User: The target is a DUF2188 domain-containing protein from Deinococcus, possibly just one domain of it: MDGRHPGHAGQGAAAGMFTITDHRSGRTHTAPDLASARAAIQGAQEATVCDEDGVIRATTRNGIYTPCNEHGFPEKASHAA

The starting binder is this nanobody: QVQLQESGGGLVQAGGSLRLSCAASGRTFSIRAVGWFRKAPGKEREFVAAIRLSSGKTYYADSVKGRFAFSRDNAKNTVYLQMNSLKPEDTAVYYCVALEAVPSPDGTPLYTFYWGQGTQVTVSS

Predicted complex (target, then binder):
């Protein structure tokens, strides 16, 4: 596992690798890739994207979108959504 | 609800050491992780290091790995970043950031990031 992050395994092995939670509606669903998951929350007021290991990969709070790195912290000055 | 105060920045010669502190106040028991970012003139803010508080697991950018290390004092709600073997390229304003997780109305965690105001580190050659 030498070059892999915590969580160790298999992100590419399973469908629905990213969990999307809309905190206003309480609905959850999955997306197969990070870009799709991030796109799904950019219009939301309160939402979270997590990978299979529970690492936050994006949030929306008060309508403000923050993409997050593989450690669950905001990406550096990135404006990519 | 969470306030962060950085300290420990300053001017140091190349090869020297500094220890940054990030002290948290407010709703501190909800903090799940603390990270450090830095912003150098003419560059984008970049990730430096992070610690997951429950596991103690740490992560470092390749450019600082082996030179920077976390420690913490839970009684003071403070994490430290020990910076050794400093290089002029480490010159930047260093920001701590805290990840808070609190329950939302739907019962799932709601995540918020809190940023400090920054502390200047200057490494002279």
């Amino acid at each position: 596992m030498d070059g892999r992050h915590p969580g160790h395994a298999g992100q590419g092995a399973a469908a629905g690798m990213f969990t999307i939670t809309d905190h206003r509606s309480g609905r959850t669903h999955t997306a197969p890739d990070l870009a799709s998951a991030r796109a799904a929350i950019q219009g939301a007021q309160e939402a979270t994207v997590c990978d299979e290991d529970g690492v936050i990969r994006a949030t929306t709070r008060n309508g403000i979108y923050t993409p997050c790195n593989e450690h669950g912290f905001p990406e550096k000055a990135s404006h990519a959504a | 609800q969470v306030q962060l105060q950085e300290s420990g920045g300053g001017l140091v010669q190349a090869g020297g050491s500094l220890r940054l502190s990030c002290a948290a106040s407010g709703r501190t028991f909800s903090i799940r992780a603390v990270g450090w970012f830095r912003k150098a003139p003419g560059k984008e803010r970049e990730f430096v290091a992070a610690i997951r508080l429950s596991s103690g697991k740490t992560y470092y950018a390749d450019s600082v790995k082996g030179r920077f290390a976390f420690s913490r004092d839970n009684a003071k709600n403070t994490v430290y970043l020990q910076m050794n073997s400093l290089k002029p390229e480490d010159t930047a304003v260093y920001y701590c950031v805290a990840l808070e997780a609190v329950p939302s109305p739907d019962g799932t965690p709601l995540y918020t990031f809190y940023w400090g105001q920054g502390t200047q580190v200057t490494v002279s050659s």

Where do they meet?

Model: With each chain numbered sequentially, the binder's CDR3 loop lies across target strands bearing Thr21, Thr48 and Arg61. Framework and CDR residues also surround a target loop containing His71, Phe73 and Pro74. All structures and binding effects here are computed from models rather than measured.

User: Binder Tyr111, in CDR3, touches target Thr48 and Ile56, and its backbone hydrogen-bonds to Arg61. Good or bad for binding: Tyr111 to Val?

Model: Good, by prediction, and this variant becomes the current lead. Valine keeps the backbone bond and the Ile56 contact, trading target Thr48 for Thr59. A compact, branched side chain probably suits this surface.

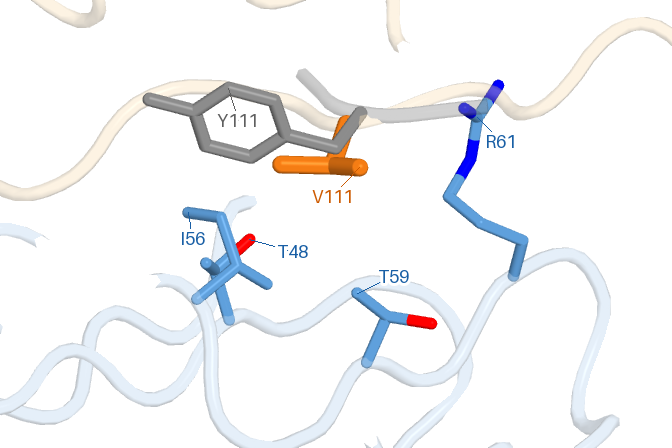
Tyr111 to Val, with the old side chain gray, the new one orange, and target Thr48, Ile56, Thr59 and Arg61 blue. Only one of the repeated predictions is pictured each time, with dashes for its possible hydrogen bonds; some don't hold up in repeat predictions, and the text doesn't count them.

User: Binder Ala33, in CDR1, rests against target Phe73. Will Ala33 to Gly let the binder engage the target more strongly?

Model: Yes, more strongly in the model, so the substitution is kept. Glycine only grazes Phe73, and framework contacts with target His79 disappear. The contacts don't explain the gain.

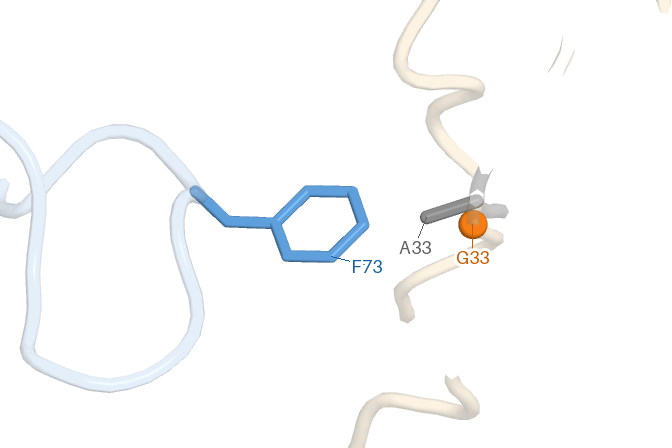
Ala33 to Gly beside target Phe73.

User: In CDR3, Pro109 touches target Ile56 and makes backbone hydrogen bonds to His23 and Thr48. Is this binder improved by Pro109 to Tyr?

Model: It appears not; predicted binding worsens greatly. The binder shifts, and tyrosine meets target Pro6 in place of those partners. Proline's rigidity may hold the loop in register.

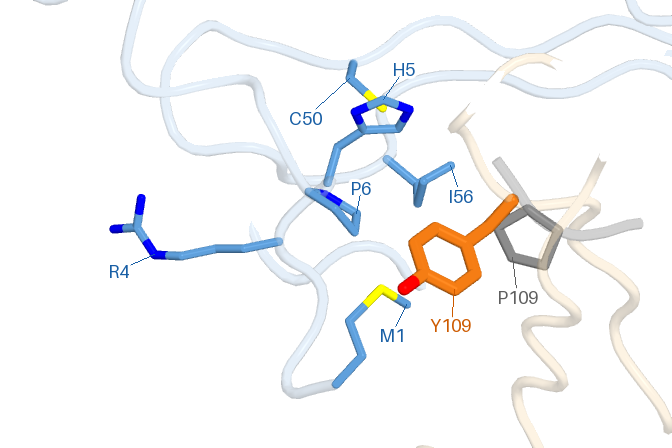
Pro109 to Tyr, with target Pro6, Cys50 and Ile56.

User: In which direction does Pro109 to Arg, replacing that same proline, push binding?

Model: Steeply downward, the model says. Arginine only brushes target His23 and Thr48, losing the backbone bonds, which again suggests that proline shapes the loop.

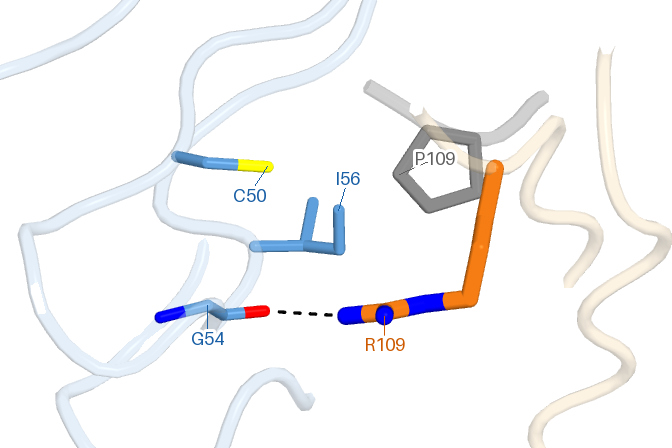
Pro109 to Arg, with target Cys50, Gly54 and Ile56.

User: Leu110, in CDR3, lies against target His23 and Arg61. Would Leu110 to Tyr be a step backward for this binder?

Model: Yes, predicted binding worsens. Tyrosine keeps His23 but loses Arg61, perhaps because a flat ring fits between them less well than leucine does.

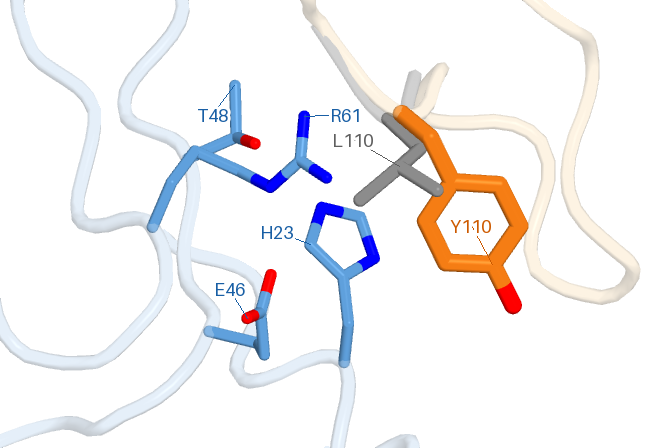
Leu110 to Tyr, with target His23 and Arg61.

User: Phe113, in CDR3, nestles among target Cys68, Gly72, Phe73 and Pro74. How's binding affected by Phe113 to Tyr?

Model: Very negatively, by prediction. Tyrosine keeps those neighbours and adds a hydrogen bond to the Gly72 backbone, so local contacts don't explain it. Changes farther along CDR3, where Asp106 loses its backbone bond to target Thr28, may contribute.

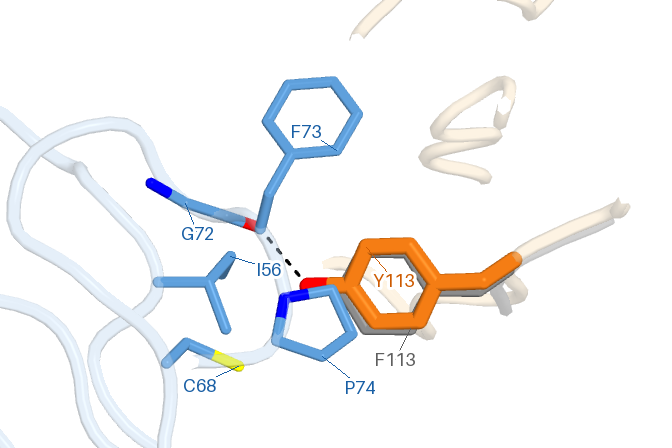
Phe113 to Tyr among target Cys68, Gly72, Phe73 and Pro74.

User: The current lead's Val111 touches target Ile56 and Thr59, with a backbone bond to Arg61. Good or bad for binding: Val111 to Met?

Model: Very bad, as computed. No reliable binding arrangement emerges. Flexible methionine may brace the loop less well than valine.

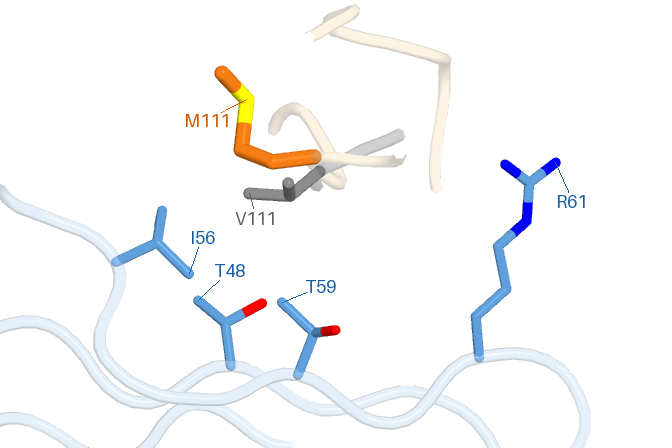
Val111 to Met, with target Ile56, Thr59 and Arg61.

User: Will Leu110 to Ser, at the contact with target His23 and Arg61, let the binder engage more strongly?

Model: No, far less strongly in the model, which cannot place the binder with confidence. Serine is probably too small and polar to replace leucine's packing.

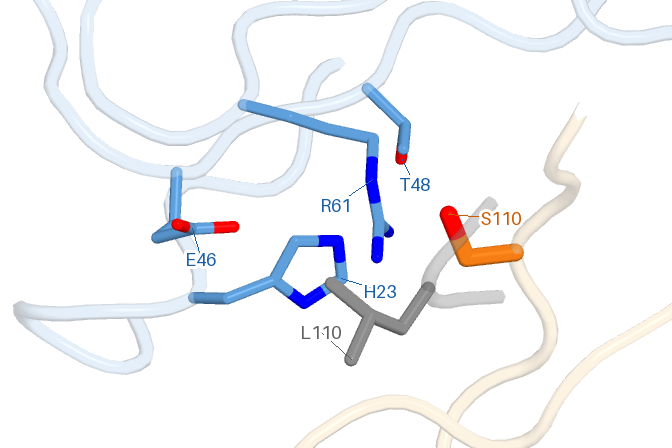
Leu110 to Ser, with target His23 and Arg61.

User: Thr108, in CDR3, touches target Thr19, Thr48 and Cys50, and hydrogen-bonds to Thr21 and the Thr48 backbone. Is this binder improved by Thr108 to Asn?

Model: It appears so, with a large predicted gain that makes this the current lead. Asparagine retains those partners and adds a bond to the backbone of target Thr19. Its amide can both donate and accept hydrogen bonds, which likely helps it bridge the strands carrying Thr19 and Thr48.

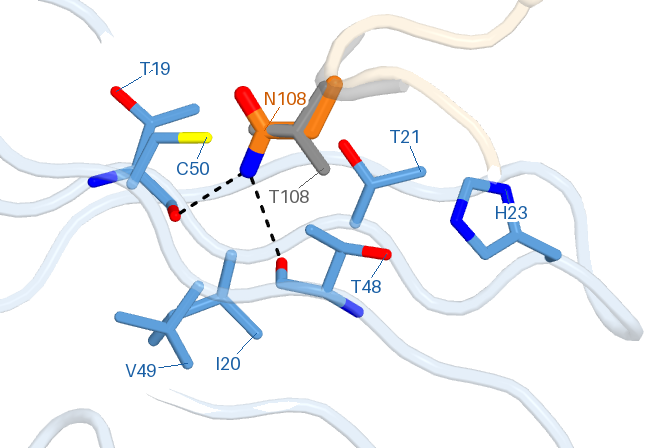
Thr108 to Asn among target Thr19, Thr21, Thr48 and Cys50.

User: Binder Tyr59, in CDR2, leans on target His71. In which direction does Tyr59 to Asn push binding?

Model: Nowhere; predicted binding stays put, and tyrosine remains. Asparagine still touches His71 and adds a hydrogen bond to it, possibly offsetting the lost ring.

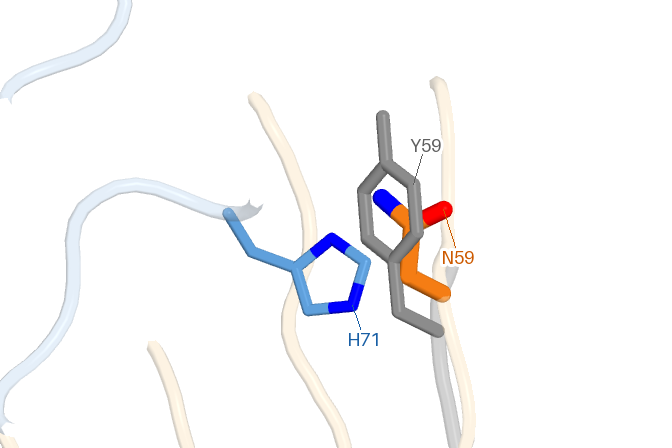
Tyr59 to Asn beside target His71.

User: Binder Asn108 links the backbones of target Thr19 and Thr48. Would Asn108 to Phe be a step backward?

Model: Yes, modelled binding worsens sharply. Phenylalanine touches target Thr21 and Thr28, but this position's hydrogen bonds vanish. The bulky, nonpolar ring seems unable to occupy the same spot.

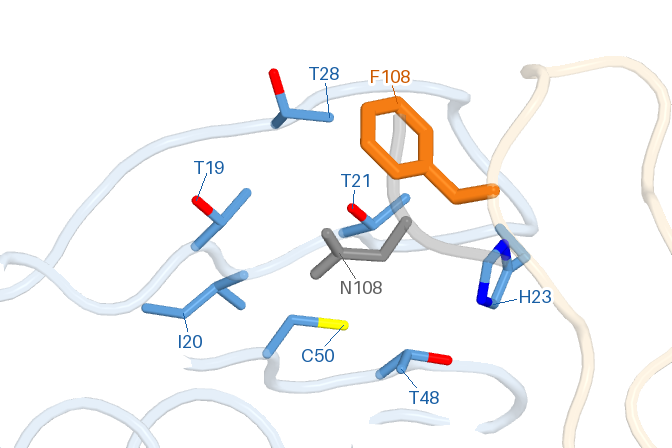
Asn108 to Phe, with target Thr19, Thr21, Thr28 and Thr48.

User: How's binding affected by Asn108 to Ser, at that same link?

Model: Negatively, the prediction says. Serine bonds to target Thr21 and touches Thr48, but appears too short to bridge the Thr19 and Thr48 backbones.

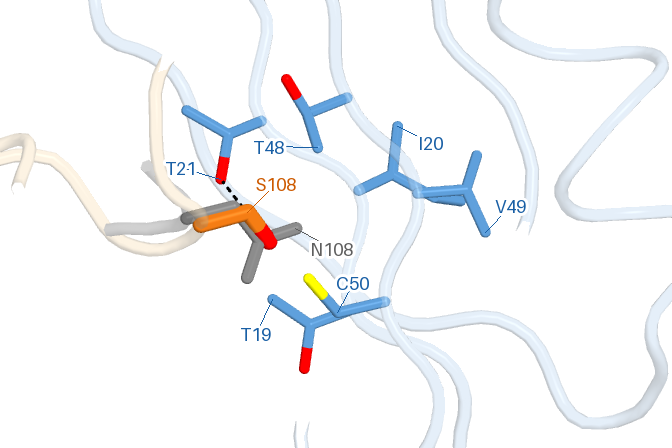
Asn108 to Ser, with target Thr19, Thr21 and Thr48.

User: Asp106, in CDR3, touches target Gly26, and its backbone bonds to Thr28. Good or bad for binding: Asp106 to Glu?

Model: Neither, as computed, so aspartate stays. Glutamate keeps both contacts, reaches target Thr21 and hydrogen-bonds to His23. Those additions may merely repay the cost of ordering a longer side chain.

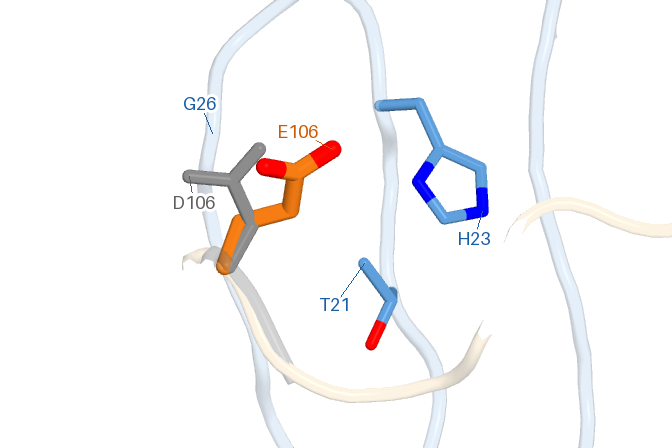
Asp106 to Glu, with target Thr21, His23 and Gly26.

User: Will Phe113 to Trp, against target Cys68 and Gly72 through Pro74, let the binder engage more strongly?

Model: No, about as strongly in the model, and phenylalanine stays. Tryptophan reaches target Thr59 and Thr66 and bonds to the Gly72 backbone. Meanwhile, binder Phe37 loses target Pro74 and binder Leu110 loses target Arg61, so gains and losses may cancel.

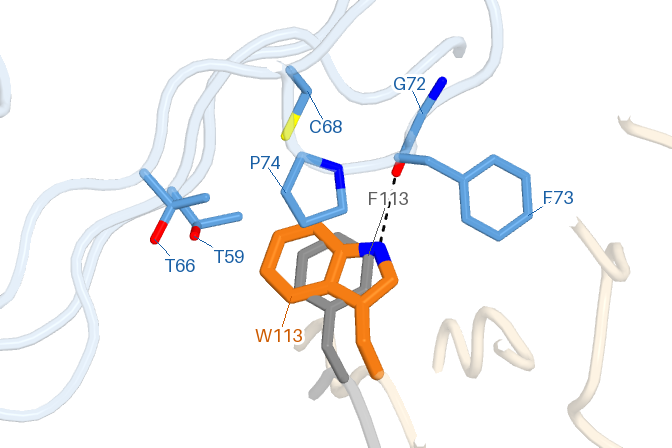
Phe113 to Trp, with target Thr59, Thr66, Cys68 and Gly72 through Pro74.

User: Binder Pro109 still makes backbone bonds to target His23 and Thr48. Is the current lead improved by Pro109 to Leu?

Model: It appears not; predicted binding falls steeply. The model finds no dependable placement, suggesting that hydrophobicity cannot replace proline's backbone constraint.

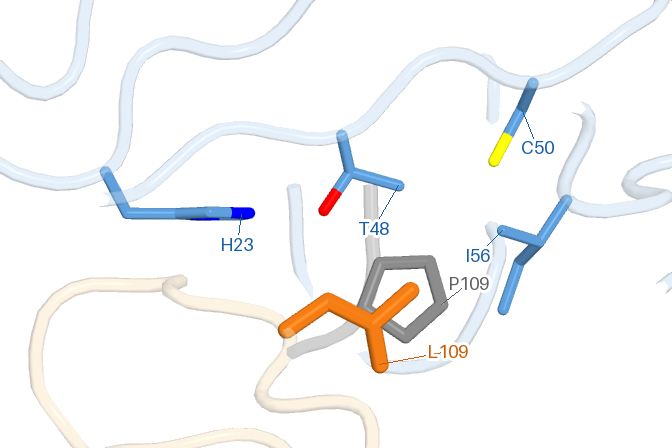
Pro109 to Leu, with target His23, Thr48 and Ile56.

User: In which direction does Val111 to Glu, against target Ile56 and Thr59, push binding?

Model: Far downward, by prediction, leaving the binder's position uncertain. Glutamate is flexible like methionine, and its charge probably sits poorly against nonpolar Ile56.

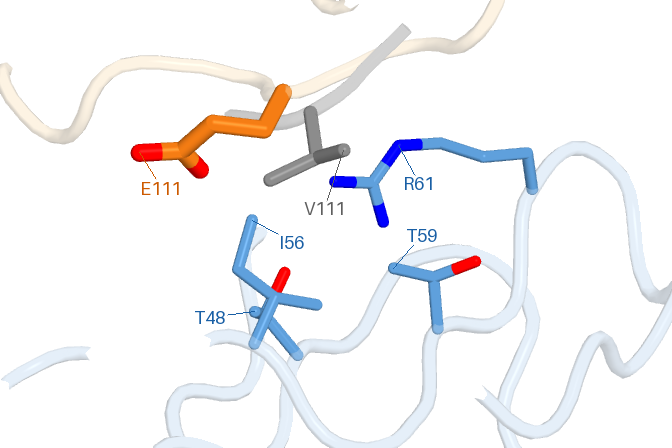
Val111 to Glu, with target Ile56, Thr59 and Arg61.

User: Gly35, in CDR1, scarcely reaches target Phe73. Would Gly35 to Phe be a step backward?

Model: Yes, computed binding worsens greatly. The new ring meets target Phe73 and Pro74, but binder Phe37 and Val97 lose Phe73, and binder Phe47 loses target His71. It likely crowds the hollow that receives the target loop.

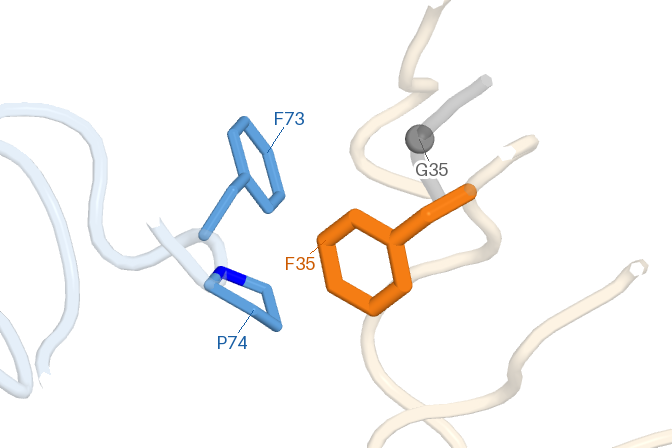
Gly35 to Phe beside target Phe73 and Pro74.

User: How's binding affected by Asp106 to Leu, at the contact with target Gly26 and Thr28?

Model: It isn't, really, in the prediction, so the current lead stands. Leucine touches target Thr21 and Gly26 but loses the Thr28 bond, while binder Asn108 gains a bond to target Thr19. Charge seems dispensable here.

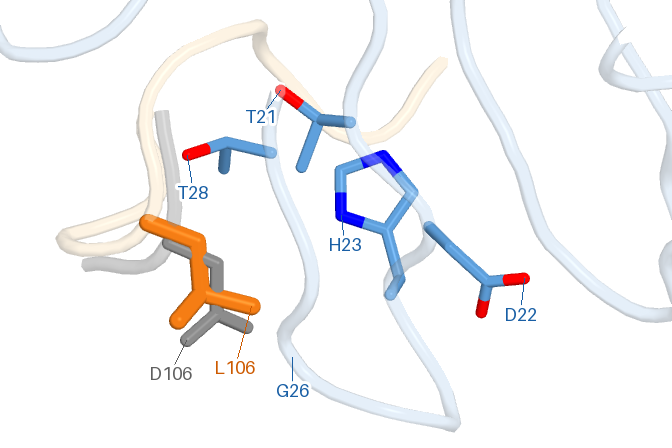
Asp106 to Leu, with target Thr21, Gly26 and Thr28.

User: Which design comes out best overall?

Model: The variant combining Tyr111 to Val, Ala33 to Gly and Thr108 to Asn. Its interface is confidently modelled, and its predicted binding is far better than the starting binder's: QVQLQESGGGLVQAGGSLRLSCAASGRTFSIRGVGWFRKAPGKEREFVAAIRLSSGKTYYADSVKGRFAFSRDNAKNTVYLQMNSLKPEDTAVYYCVALEAVPSPDGNPLVTFYWGQGTQVTVSS

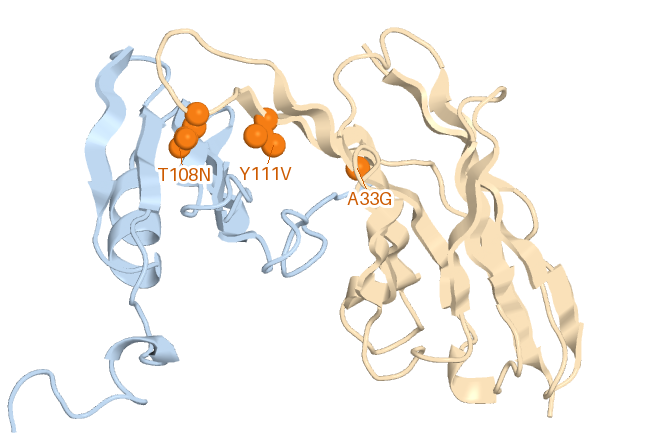
The whole final complex, with the target pale blue, the binder pale orange, and side chains that differ from the start as orange spheres.

User: What does this target want from a binder?

Model: Along the target's strands, the predictions favor a precisely shaped CDR3. That means an amide at binder position 108 to bridge the target's Thr19 and Thr48 backbones, proline at 109, leucine at 110 against target His23 and Arg61, and compact valine at 111 against target Ile56 and Thr59.

Around target His71 through Pro74, they favor a roomy hydrophobic hollow lined by binder Phe37, Phe47, Val97 and Leu99, with glycines at 33 and 35 and phenylalanine or tryptophan at 113. Binder positions 59 and 106 tolerate the substitutions tried.

They argue against replacing binder Pro109 or Leu110, and against phenylalanine or serine at 108, methionine or glutamate at 111, tyrosine at 113 and a bulky ring at 35. Extra contacts alone do not ensure better predicted binding, particularly when existing ones are lost.